The target is a VOC family protein from Ignavibacteria.

Target sequence: MKNIKLLTSDSFEEVVAWYSKELGEFDVDHQEKGSQALWSKETDDGIFQAATITTIFAPAGKVAIILVKGKTGR

Starting antibody Fv, numbered sequentially along each chain: VH: QVQLQQSGAELVRPGASVTLSCKASGYFFLLYLMHWVKQTPVHGLEWIGTISAFLDEQAYNQKFKGKAILTAGKSSSTAYMELRSLTSEDSAVYYCTGLLPKYDYWGQGTLVTVSA VL: DVVMTQTPLSLPVSLGDQASISCRSSQSLDNSYGNSNLHWYLQKPGQSPNLLIYKASNRASGVPDRFSGSGSGTDFTLKISRVEAEDLGVYFCSQYDGTHITFGGGTKLEIK

This is the structural model for those sequences.
């Protein structure tokens, strides 16, 4: 399983908009402590890709982006 | 279909510590926060704490600070909760849960019985 | 600290009855996005809790349309239009702020 963590000072809305153009629609959830957006795709051969964009637990003024690729069933 | 698998029941003595585990299906562990919840007949459901394994951050209910310690093994996709200095008040069913916008996932629960 | 208060604590019904459960929070659960961070769960005997309603009024996947949620601010209601045997158990409301969760005390739905 491969993963990448990125931090940015861009707004949550800007980051979601950018990744939505590349990946498609995210499931967005807004909470008192912050927001998160989730996207995932699984191929027929069991490869999954997922993205999480979140301000929850992220450093102040930052948005965290977590990109994951791997095989399901592991 | 169970996606969060918790460790088995524990029978422990007062003063000891125990570590409970919650193994997540493949990619869930890296994407989602893991919450821990205590259930007793007297208090119902009580939130203990939350861990972000990927961001390596935790938040705790103040009531459980010092009692519970949340950690994670990223390579094993397993969340852990240590309960320290056990008393009879710690006897409960403990759940792990991951919350999503439209639905959630709960482990099956782990019974902890603290008995002299 | 948000306090969640459910009523009633026990709700005896006959199968086919309508049931109504109330949840009150100590502070508004409305957010700036036009919805409320209030959720409903059912815990059937011997099982873990399962999500029924999220954001006050949205049914979770696979939840029958006899379940409906309503309310805003501090006052919320779960209704079951026709109780079936599979609906028996304990209902909890909860709030979730992104890291912290608070649960109501529960309402036991049981046969008269």
């Amino acid at each position: 399983m491969k993963n990448i963590k990125l931090l940015t000072s861009d707004s949550f809305e800007e980051v979601v908009a950018w990744y939505s153009k590349e990946l498609g629609e995210f499931d967005v959830d807004h909470q008192e402590k912050g927001s998160q957006a989730l996207w995932s795709k699984e191929t027929d051969d069991g490869i999954f890709q997922a993205a999480t964009i979140t301000t929850i637990f992220a450093p102040a003024g930052k948005v965290a982006i977590i990109l994951v690729k791997g095989k399901t069933g592991r | 279909q169970v996606q969060l698998q918790q460790s088995g029941a524990e029978l422990v003595r007062p003063g000891a510590s125990v570590t409970l585990s919650c193994k997540a299906s493949g990619y869930f562990f890296l994407l989602y926060l893991m919450h821990w919840v205590k259930q007793t007949p007297v208090h119902g459901l009580e939130w203990i704490g939350t861990i972000s394994a990927f961001l390596d951050e935790q938040a705790y209910n103040q009531k459980f600070k010092g009692k519970a310690i949340l950690t994670a093994g990223k390579s094993s996709s397993t969340a852990y909760m240590e309960l320290r200095s056990l008393t009879s008040e710690d006897s409960a069913v403990y759940y792990c849960t991951g919350l999503l916008p439209k639905y959630d996932y709960w482990g099956q629960g782990t019974l902890v019985t603290v008995s002299a | 600290d948000v306090v969640m208060t459910q009523t009633p604590l026990s709700l005896p019904v006959s199968l086919g009855d309508q049931a109504s459960i109330s949840c009150r929070s100590s502070q508004s659960l409305d957010n700036s996005y036009g919805n409320s961070n209030l959720h409903w769960y059912l815990q059937k005997p011997g099982q873990s809790p399962n999500l029924l309603i999220y954001k006050a009024s949205n049914r979770a996947s696979g939840v029958p349309d006899r379940f409906s949620g309503s309310g805003s601010g501090t006052d919320f209601t779960l209704k079951i239009s026709r109780v079936e045997a599979e609906d028996l158990g304990v209902y909890f409301c909860s709030q979730y702020d992104g890291t912290h969760i608070t649960f109501g005390g529960g309402t036991k739905l049981e046969i008269k």

All structures and binding effects here come from computed models, not measurements.

The first mutant combines heavy-chain G26L with light-chain D97E. Gly26 only grazes target Met1 and Arg74, while Asp97 forms backbone hydrogen bonds with target Glu32 and Lys33 and a salt bridge to that lysine. The pair seems to leave predicted affinity intact. Leu26 rests against target Met1, and the longer Glu97 lies along target Gln31 to Lys33 without the salt bridge, so gains and losses may cancel. The starting design remains the running best.

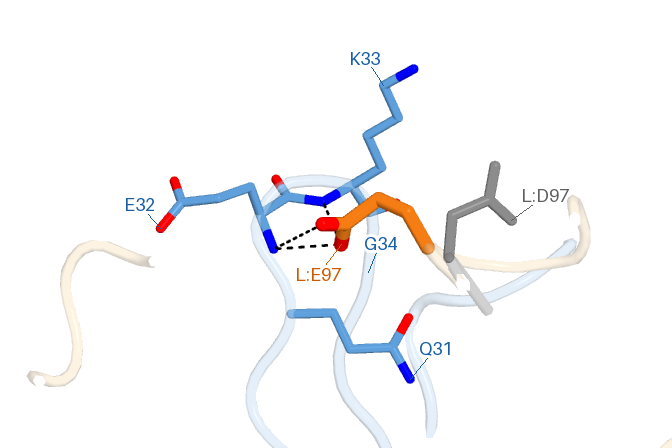
Light-chain D97E beside target Gln31, Glu32 and Lys33, with the old side chain gray, the new one orange and target residues blue. In every panel, a dashed line is a polar contact in that particular model; the text counts only contacts that most of the models share.

Heavy-chain L55I and E57R alter two residues that touch target Phe57, with Leu55 also reaching target Ala64. The predicted interface is worse than that of the running best. Both new side chains still meet Phe57, but Ile55 misses Ala64, perhaps because it branches closer to the backbone than leucine does.

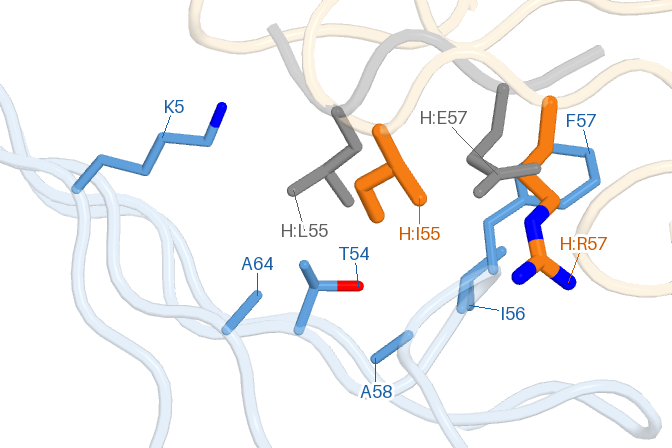
Heavy-chain L55I and E57R near target Ile56, Phe57 and Ala64.

The same heavy-chain neighbors of target Phe57 next become L55M and E57F. Once these changes are introduced, the modelled interaction weakens sharply. Met55 trades target Ala64 for Ile66, and heavy-chain Thr50 and Ala59 lose contact with target Phe57. The added aromatic ring may disturb the cluster around the target's own ring.

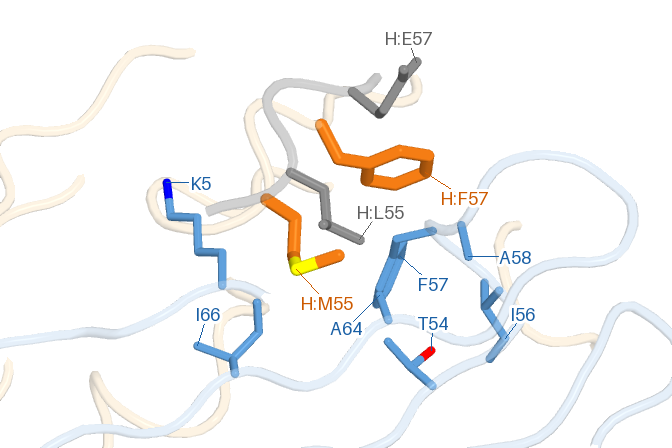
Heavy-chain L55M and E57F near target Phe57, Ala64 and Ile66.

Heavy-chain L30I and F54L come with light-chain Y33T and D97S. On the target, Leu30 touches Met1 and Val68, Phe54 touches Lys5 and Ile66, Tyr33 meets His30, and Asp97 bonds to Glu32 and Lys33. The set is predicted to be strongly affinity-reducing. The antibody cannot be placed reliably on the target, so there are no contacts to explain the result.

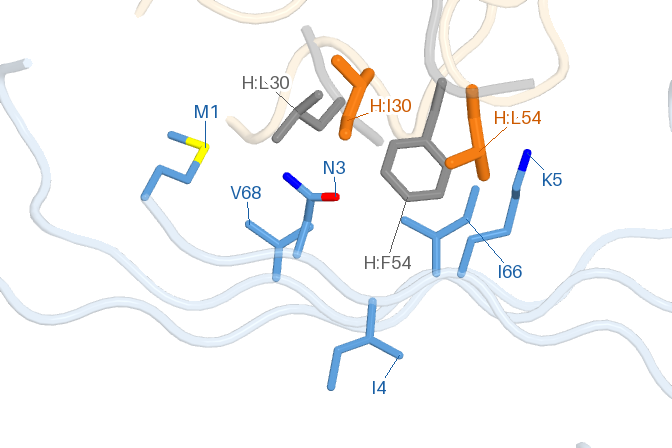
Heavy-chain F54L and L30I, overlaid on the running best's pose, near target Met1, Lys5, Ile66 and Val68.

Heavy-chain S52F and light-chain G98Y enlarge two small residues. Ser52 sits against target Phe57, and Gly98 brushes target Gln31, Lys33 and Ile56. With these changes, predicted binding weakens greatly. Phe52 reaches target Ile66 and Tyr98 hydrogen-bonds to target Asp29, but heavy-chain Leu30 loses target Met1 and Val68, and heavy-chain Leu55 loses target Ala64. The extra bulk probably shifts existing contacts out of place.

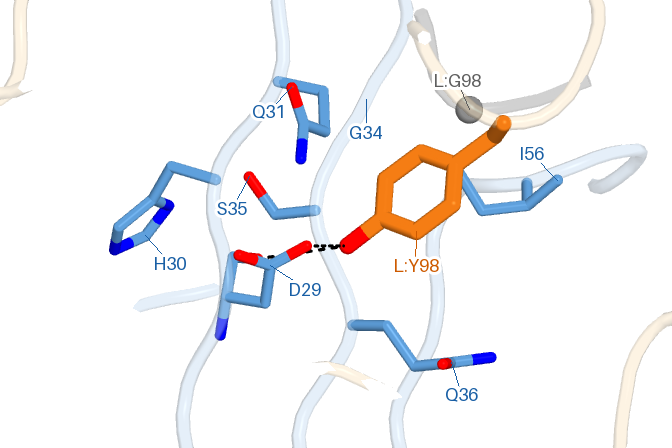
Light-chain G98Y among target Asp29, Gln31, Gly34 and Ile56.

Another mutant joins heavy-chain L33G, L55A and P101T to light-chain D97E. Both leucines touch target Phe57, Pro101 meets target Asp29, and Asp97 pairs with target Lys33. The combination seems to diminish predicted affinity severely. Thr101 hydrogen-bonds to Asp29, but Glu97 lacks the salt bridge, and heavy-chain positions 33, 50 and 59 all lose Phe57. Thinner packing around that ring is a plausible cause.

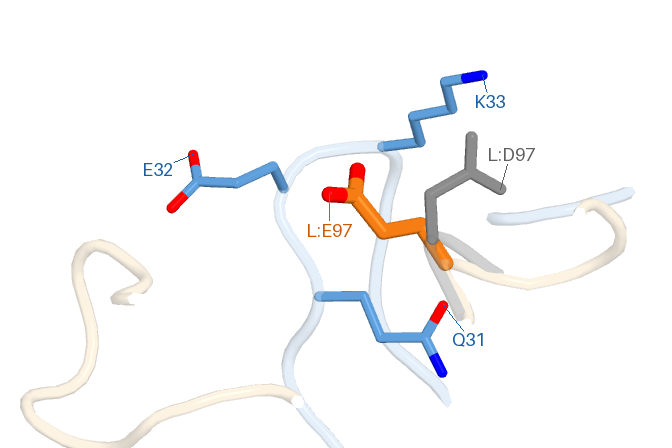
Light-chain D97E alongside target Gln31, Glu32 and Lys33.

Heavy-chain Y32W and A59R change residues touching target Leu38 and Phe57, respectively, while light-chain Y33L and N37R change residues beside target His30. The computed interface is far worse than that of the running best. Arg37 gains a salt bridge to target Glu32, but Trp32 finds no stable contact, and light-chain Lys55 loses its hydrogen bond to the His30 backbone. These losses may outweigh the new charge pair.

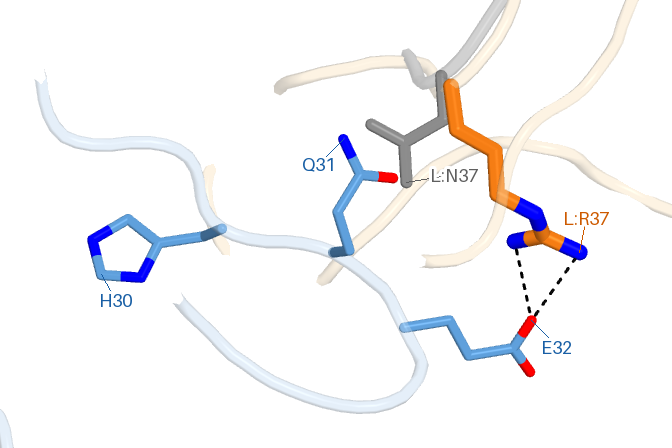
Light-chain N37R beside target His30, Gln31 and Glu32.

Heavy-chain E57H is paired with light-chain N37L. Glu57 lies against target Phe57, and Asn37 skims target His30 to Glu32. Once the pair is introduced, the predicted interaction weakens. His57 keeps the ring contact and Leu37 meets target Gln31, while light-chain Asn31 replaces light-chain Lys55 in bonding to the His30 backbone. Both replacements of Asn37 coincide with loss of that Lys55 bond, suggesting that the small amide supports the local geometry.

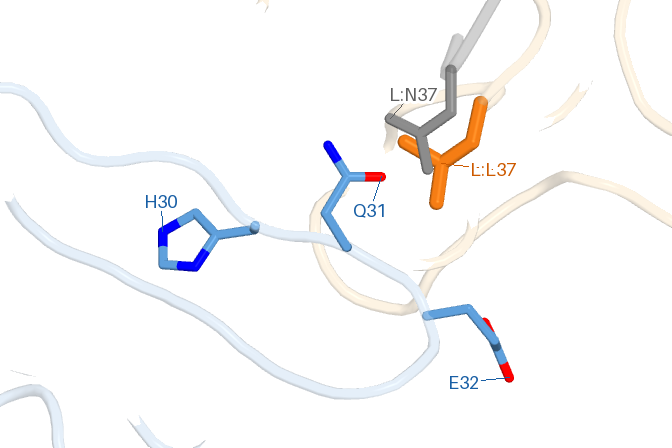
Light-chain N37L beside target His30, Gln31 and Glu32.

Next come heavy-chain L31I, L33N and F54A with light-chain D97N. On the target, Leu31 touches Ala50, Leu33 touches Phe57, Phe54 lies over Lys5 and Ile66, and Asp97 pairs with Lys33. The set is predicted to be affinity-enhancing, and all four changes enter the running best. Ile31 contacts target Ala50, Ala51, Thr52 and Val68, and the backbones of Ile31 and Ala54 hydrogen-bond to target Thr52 and Lys5, respectively. Asn33 still touches Phe57, and Asn97 keeps the backbone bonds without the salt bridge. The heavy-chain loops may now sit closer to the target's strands, though no single change can take the credit.

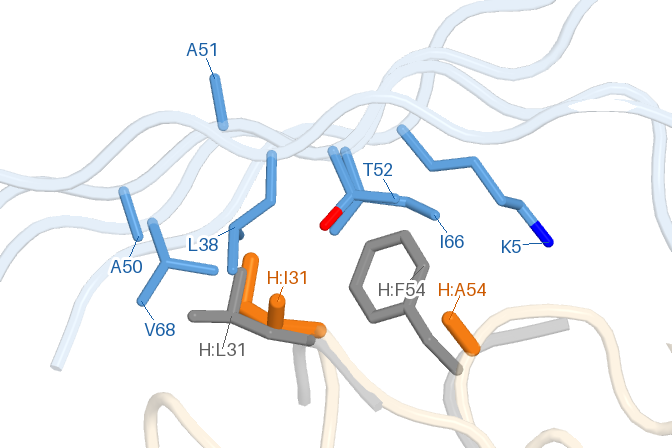
Heavy-chain L31I and F54A near target Lys5, Ala50, Thr52, Ile66 and Val68.

On this background, heavy-chain Y32R and S52R accompany light-chain Y96D and N97S. Tyr32 touches target Leu38, Ser52 touches target Phe57, Tyr96 grazes target Gln31, and Asn97 bonds to target Glu32 and Lys33. With these changes, modelled binding weakens greatly. Ser97 keeps the backbone bonds, but heavy-chain positions 32 and 100 both lose Leu38. Arginine probably suits that hydrophobic spot poorly, and Asp96 may be repelled by target Asp29.

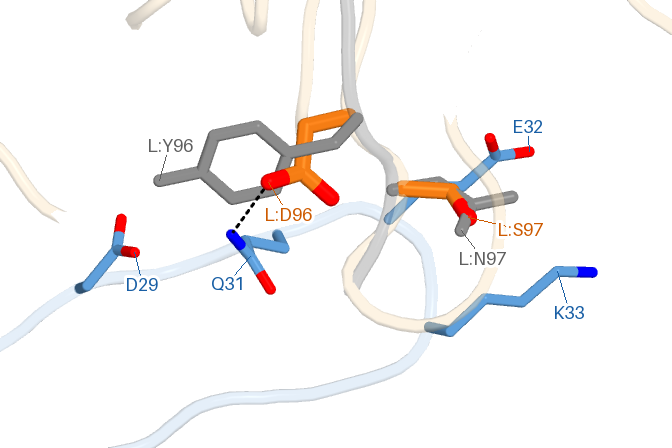
Light-chain N97S and Y96D near target Asp29, Gln31, Glu32 and Lys33.

Heavy-chain P101V and light-chain Y96R replace a proline lying against target Asp27 and Asp29 and a tyrosine in faint contact with target Gln31. The pair seems to enhance predicted affinity, and both changes are carried forward. Val101 spans target Asp27, Val28 and Asp29, and Arg96 forms a salt bridge with Asp29. Light-chain Ser32 gains hydrogen bonds to target Glu32, while light-chain Asn97 loses its backbone-to-backbone bonds. Positive charge and broader packing on this acidic strand could both contribute.

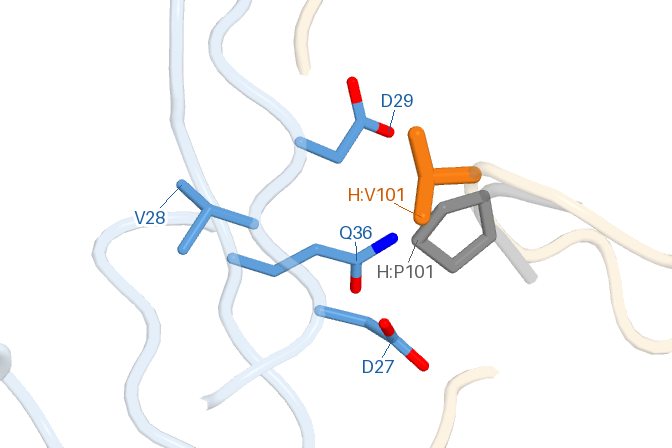
Heavy-chain P101V beside target Asp27, Val28 and Asp29.

Heavy-chain L100N changes a residue touching target Leu38, and light-chain I101L changes one with no lasting target contact. The predicted interface is about equal to that of the running best, so neither is kept. Asn100 still meets Leu38 and Leu101 stays out of contact. Asparagine is close to leucine in shape, which may be enough here.

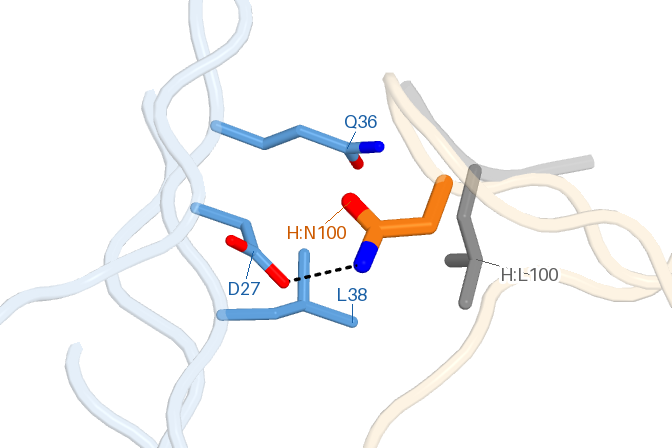
Heavy-chain L100N near target Asp27, Gln36 and Leu38.

Heavy-chain Y27H and Y103R are combined with light-chain N31Y and G98P. On the target, Tyr27 touches Phe48 and Thr72, Tyr103 grazes Asp27, Asn31 bonds to the His30 backbone, and Gly98 bonds through its own backbone to Gln31. Once these changes are made, the modelled interaction weakens. His27 meets target Met1 instead, Tyr31 and Pro98 exchange hydrogen bonds for packing, and light-chain Ser32 releases target Glu32. New hydrogen bonds elsewhere apparently fail to compensate.

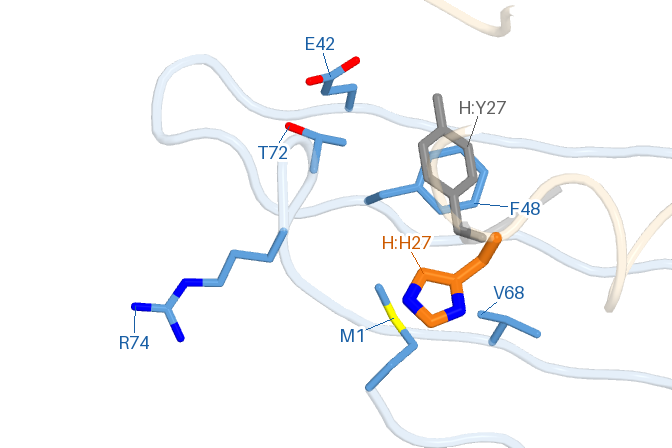
Heavy-chain Y27H near target Met1, Phe48 and Thr72.

Heavy-chain E57K reverses a charge beside target Phe57, while light-chain H100E replaces a histidine that now has no stable target contact. The pair is predicted to be affinity-neutral and is not retained. Lys57 still touches Phe57, and Glu100 forms a salt bridge with target Lys33, but heavy-chain Tyr27 loses target Thr72. The new bridge may only just repay the cost of stripping water from its charges.

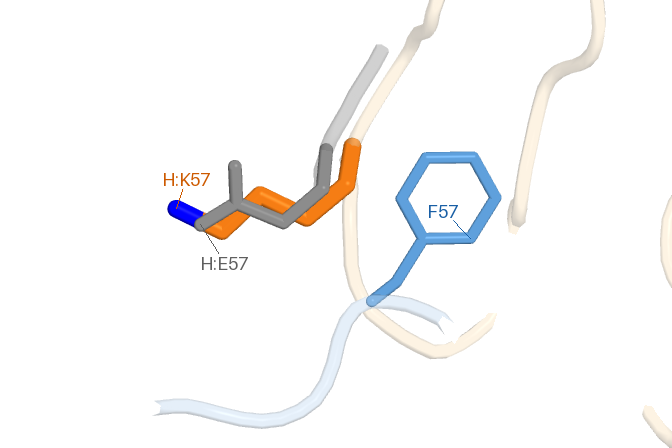
Heavy-chain E57K beside target Phe57.

Heavy-chain Y27L and E57I replace the tyrosine on target Phe48 and Thr72 and the glutamate on target Phe57. With this pair, predicted binding weakens. Ile57 keeps its contact, but Leu27 reaches only Phe48, and light-chain Asn31 slips off target Glu32. Together with the Y27H mutant, this suggests that tyrosine's long aromatic side chain is useful, although neither mutant isolates it.

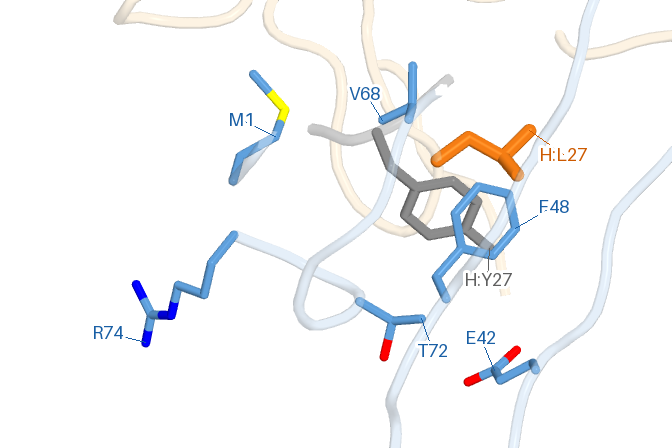
Heavy-chain Y27L near target Met1, Phe48 and Thr72.

Heavy-chain Y103L is tried with light-chain H100E. Tyr103 only skims target Asp27, and His100 has no regular target partner. The changes seem to leave predicted affinity intact, and the running best stands. Glu100 again pairs with target Lys33, Leu103 makes no stable contact, and heavy-chain Val101 loses target Asp27 and Val28. The bridge may be worth little, or the lost packing may offset it.

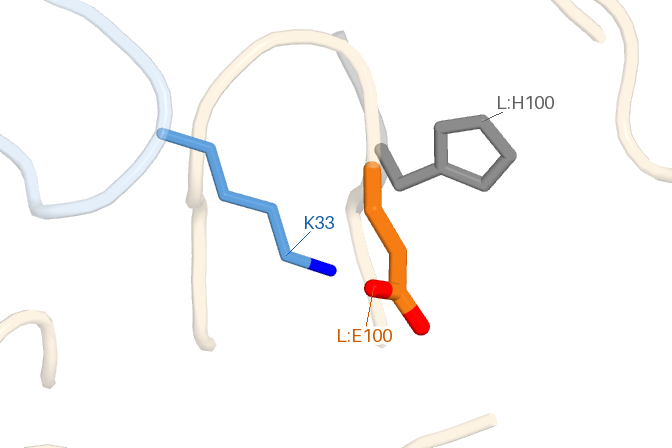
Light-chain H100E beside target Lys33.

Heavy-chain T50I and light-chain Y33W enlarge residues touching target Phe57 and His30, respectively. The computed interface is roughly level with that of the running best, which stays in place. Trp33 hydrogen-bonds to His30 and reaches target Glu32, while Ile50 keeps Phe57 and heavy-chain Asn33 loses it. Both positions appear to accept the extra bulk without a net gain.

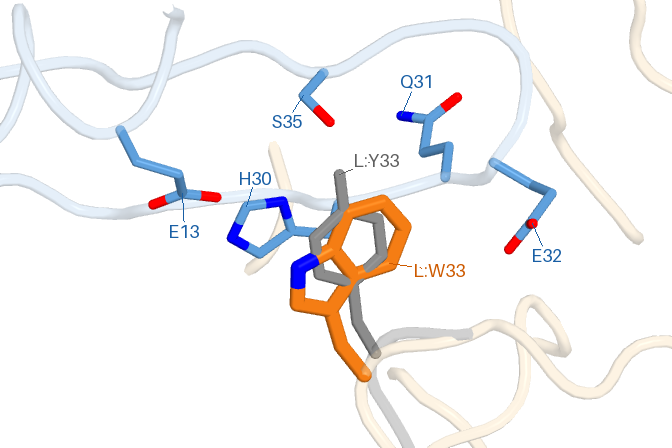
Light-chain Y33W near target Glu13, His30 and Glu32.

Heavy-chain L55V, Q58I and V101I come with light-chain N31H. On the target, Leu55 touches Lys5, Phe57 and Ala64, Gln58 grazes Phe57, Val101 spans Asp27 to Asp29, and Asn31 bonds to the His30 backbone. Once the set is introduced, the predicted interaction weakens. Ile101 adds target Leu38, but Val55 gives up Lys5 and Ala64 for target Ile66, and His31 lacks the hydrogen bond. Every replacement of Leu55 loses Ala64, so leucine's shape probably matters.

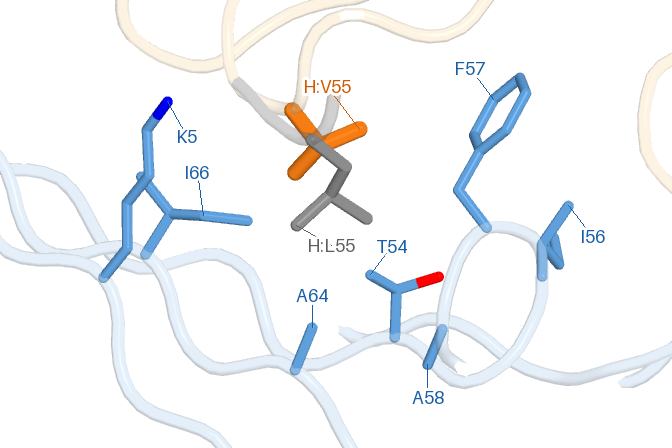
Heavy-chain L55V near target Lys5, Phe57, Ala64 and Ile66.

The best design overall carries heavy-chain L31I, L33N, F54A and P101V with light-chain Y96R and D97N. Its interface is modelled with confidence, and it is predicted to bind better than the starting antibody.

Final sequence: VH: QVQLQQSGAELVRPGASVTLSCKASGYFFLIYNMHWVKQTPVHGLEWIGTISAALDEQAYNQKFKGKAILTAGKSSSTAYMELRSLTSEDSAVYYCTGLLVKYDYWGQGTLVTVSA VL: DVVMTQTPLSLPVSLGDQASISCRSSQSLDNSYGNSNLHWYLQKPGQSPNLLIYKASNRASGVPDRFSGSGSGTDFTLKISRVEAEDLGVYFCSQRNGTHITFGGGTKLEIK

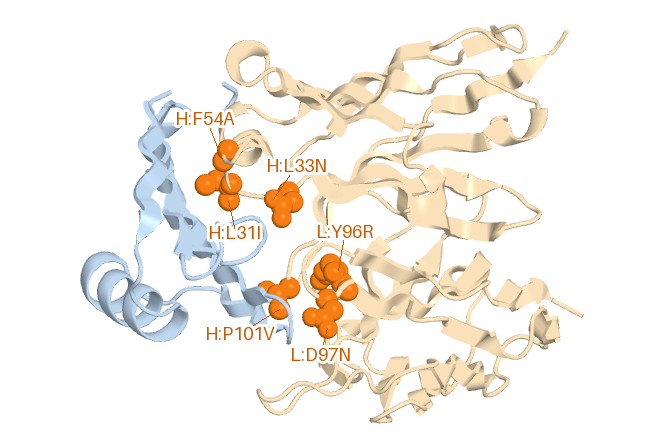
The whole final complex, with the target pale blue, the binder pale orange and side chains that differ from the start as orange spheres.

The predictions favor a binder that packs closely on the target's hydrophobic residues and offers polar partners from target Asp27 to Lys33. Because every mutant combines changes, the preferences at single positions are inferences. Target Phe57 is surrounded by heavy-chain Asn33, Thr50, Ser52, Leu55, Glu57 and Ala59 and light-chain Thr99, with a small residue favored at 52 and leucine at 55. Along the target's strands, the models favor branched Ile31 with small Ala54 in the heavy chain, and heavy-chain tyrosines at 27 and 32 near target Phe48 and Leu38.

Target Asp27 and Asp29 are best matched by the positive charges of heavy-chain Lys102 and light-chain Lys55 and Arg96, with heavy-chain Val101 alongside. Small light-chain residues, namely Asn31, Ser32, Asn97 and Gly98, supply hydrogen bonds from target His30 to Lys33. The predictions argue against bulk at heavy-chain 52 or light-chain 98, against replacing heavy-chain Tyr27, Tyr32 or Leu55 or light-chain Asn37, and against adding a salt bridge at the expense of established contacts.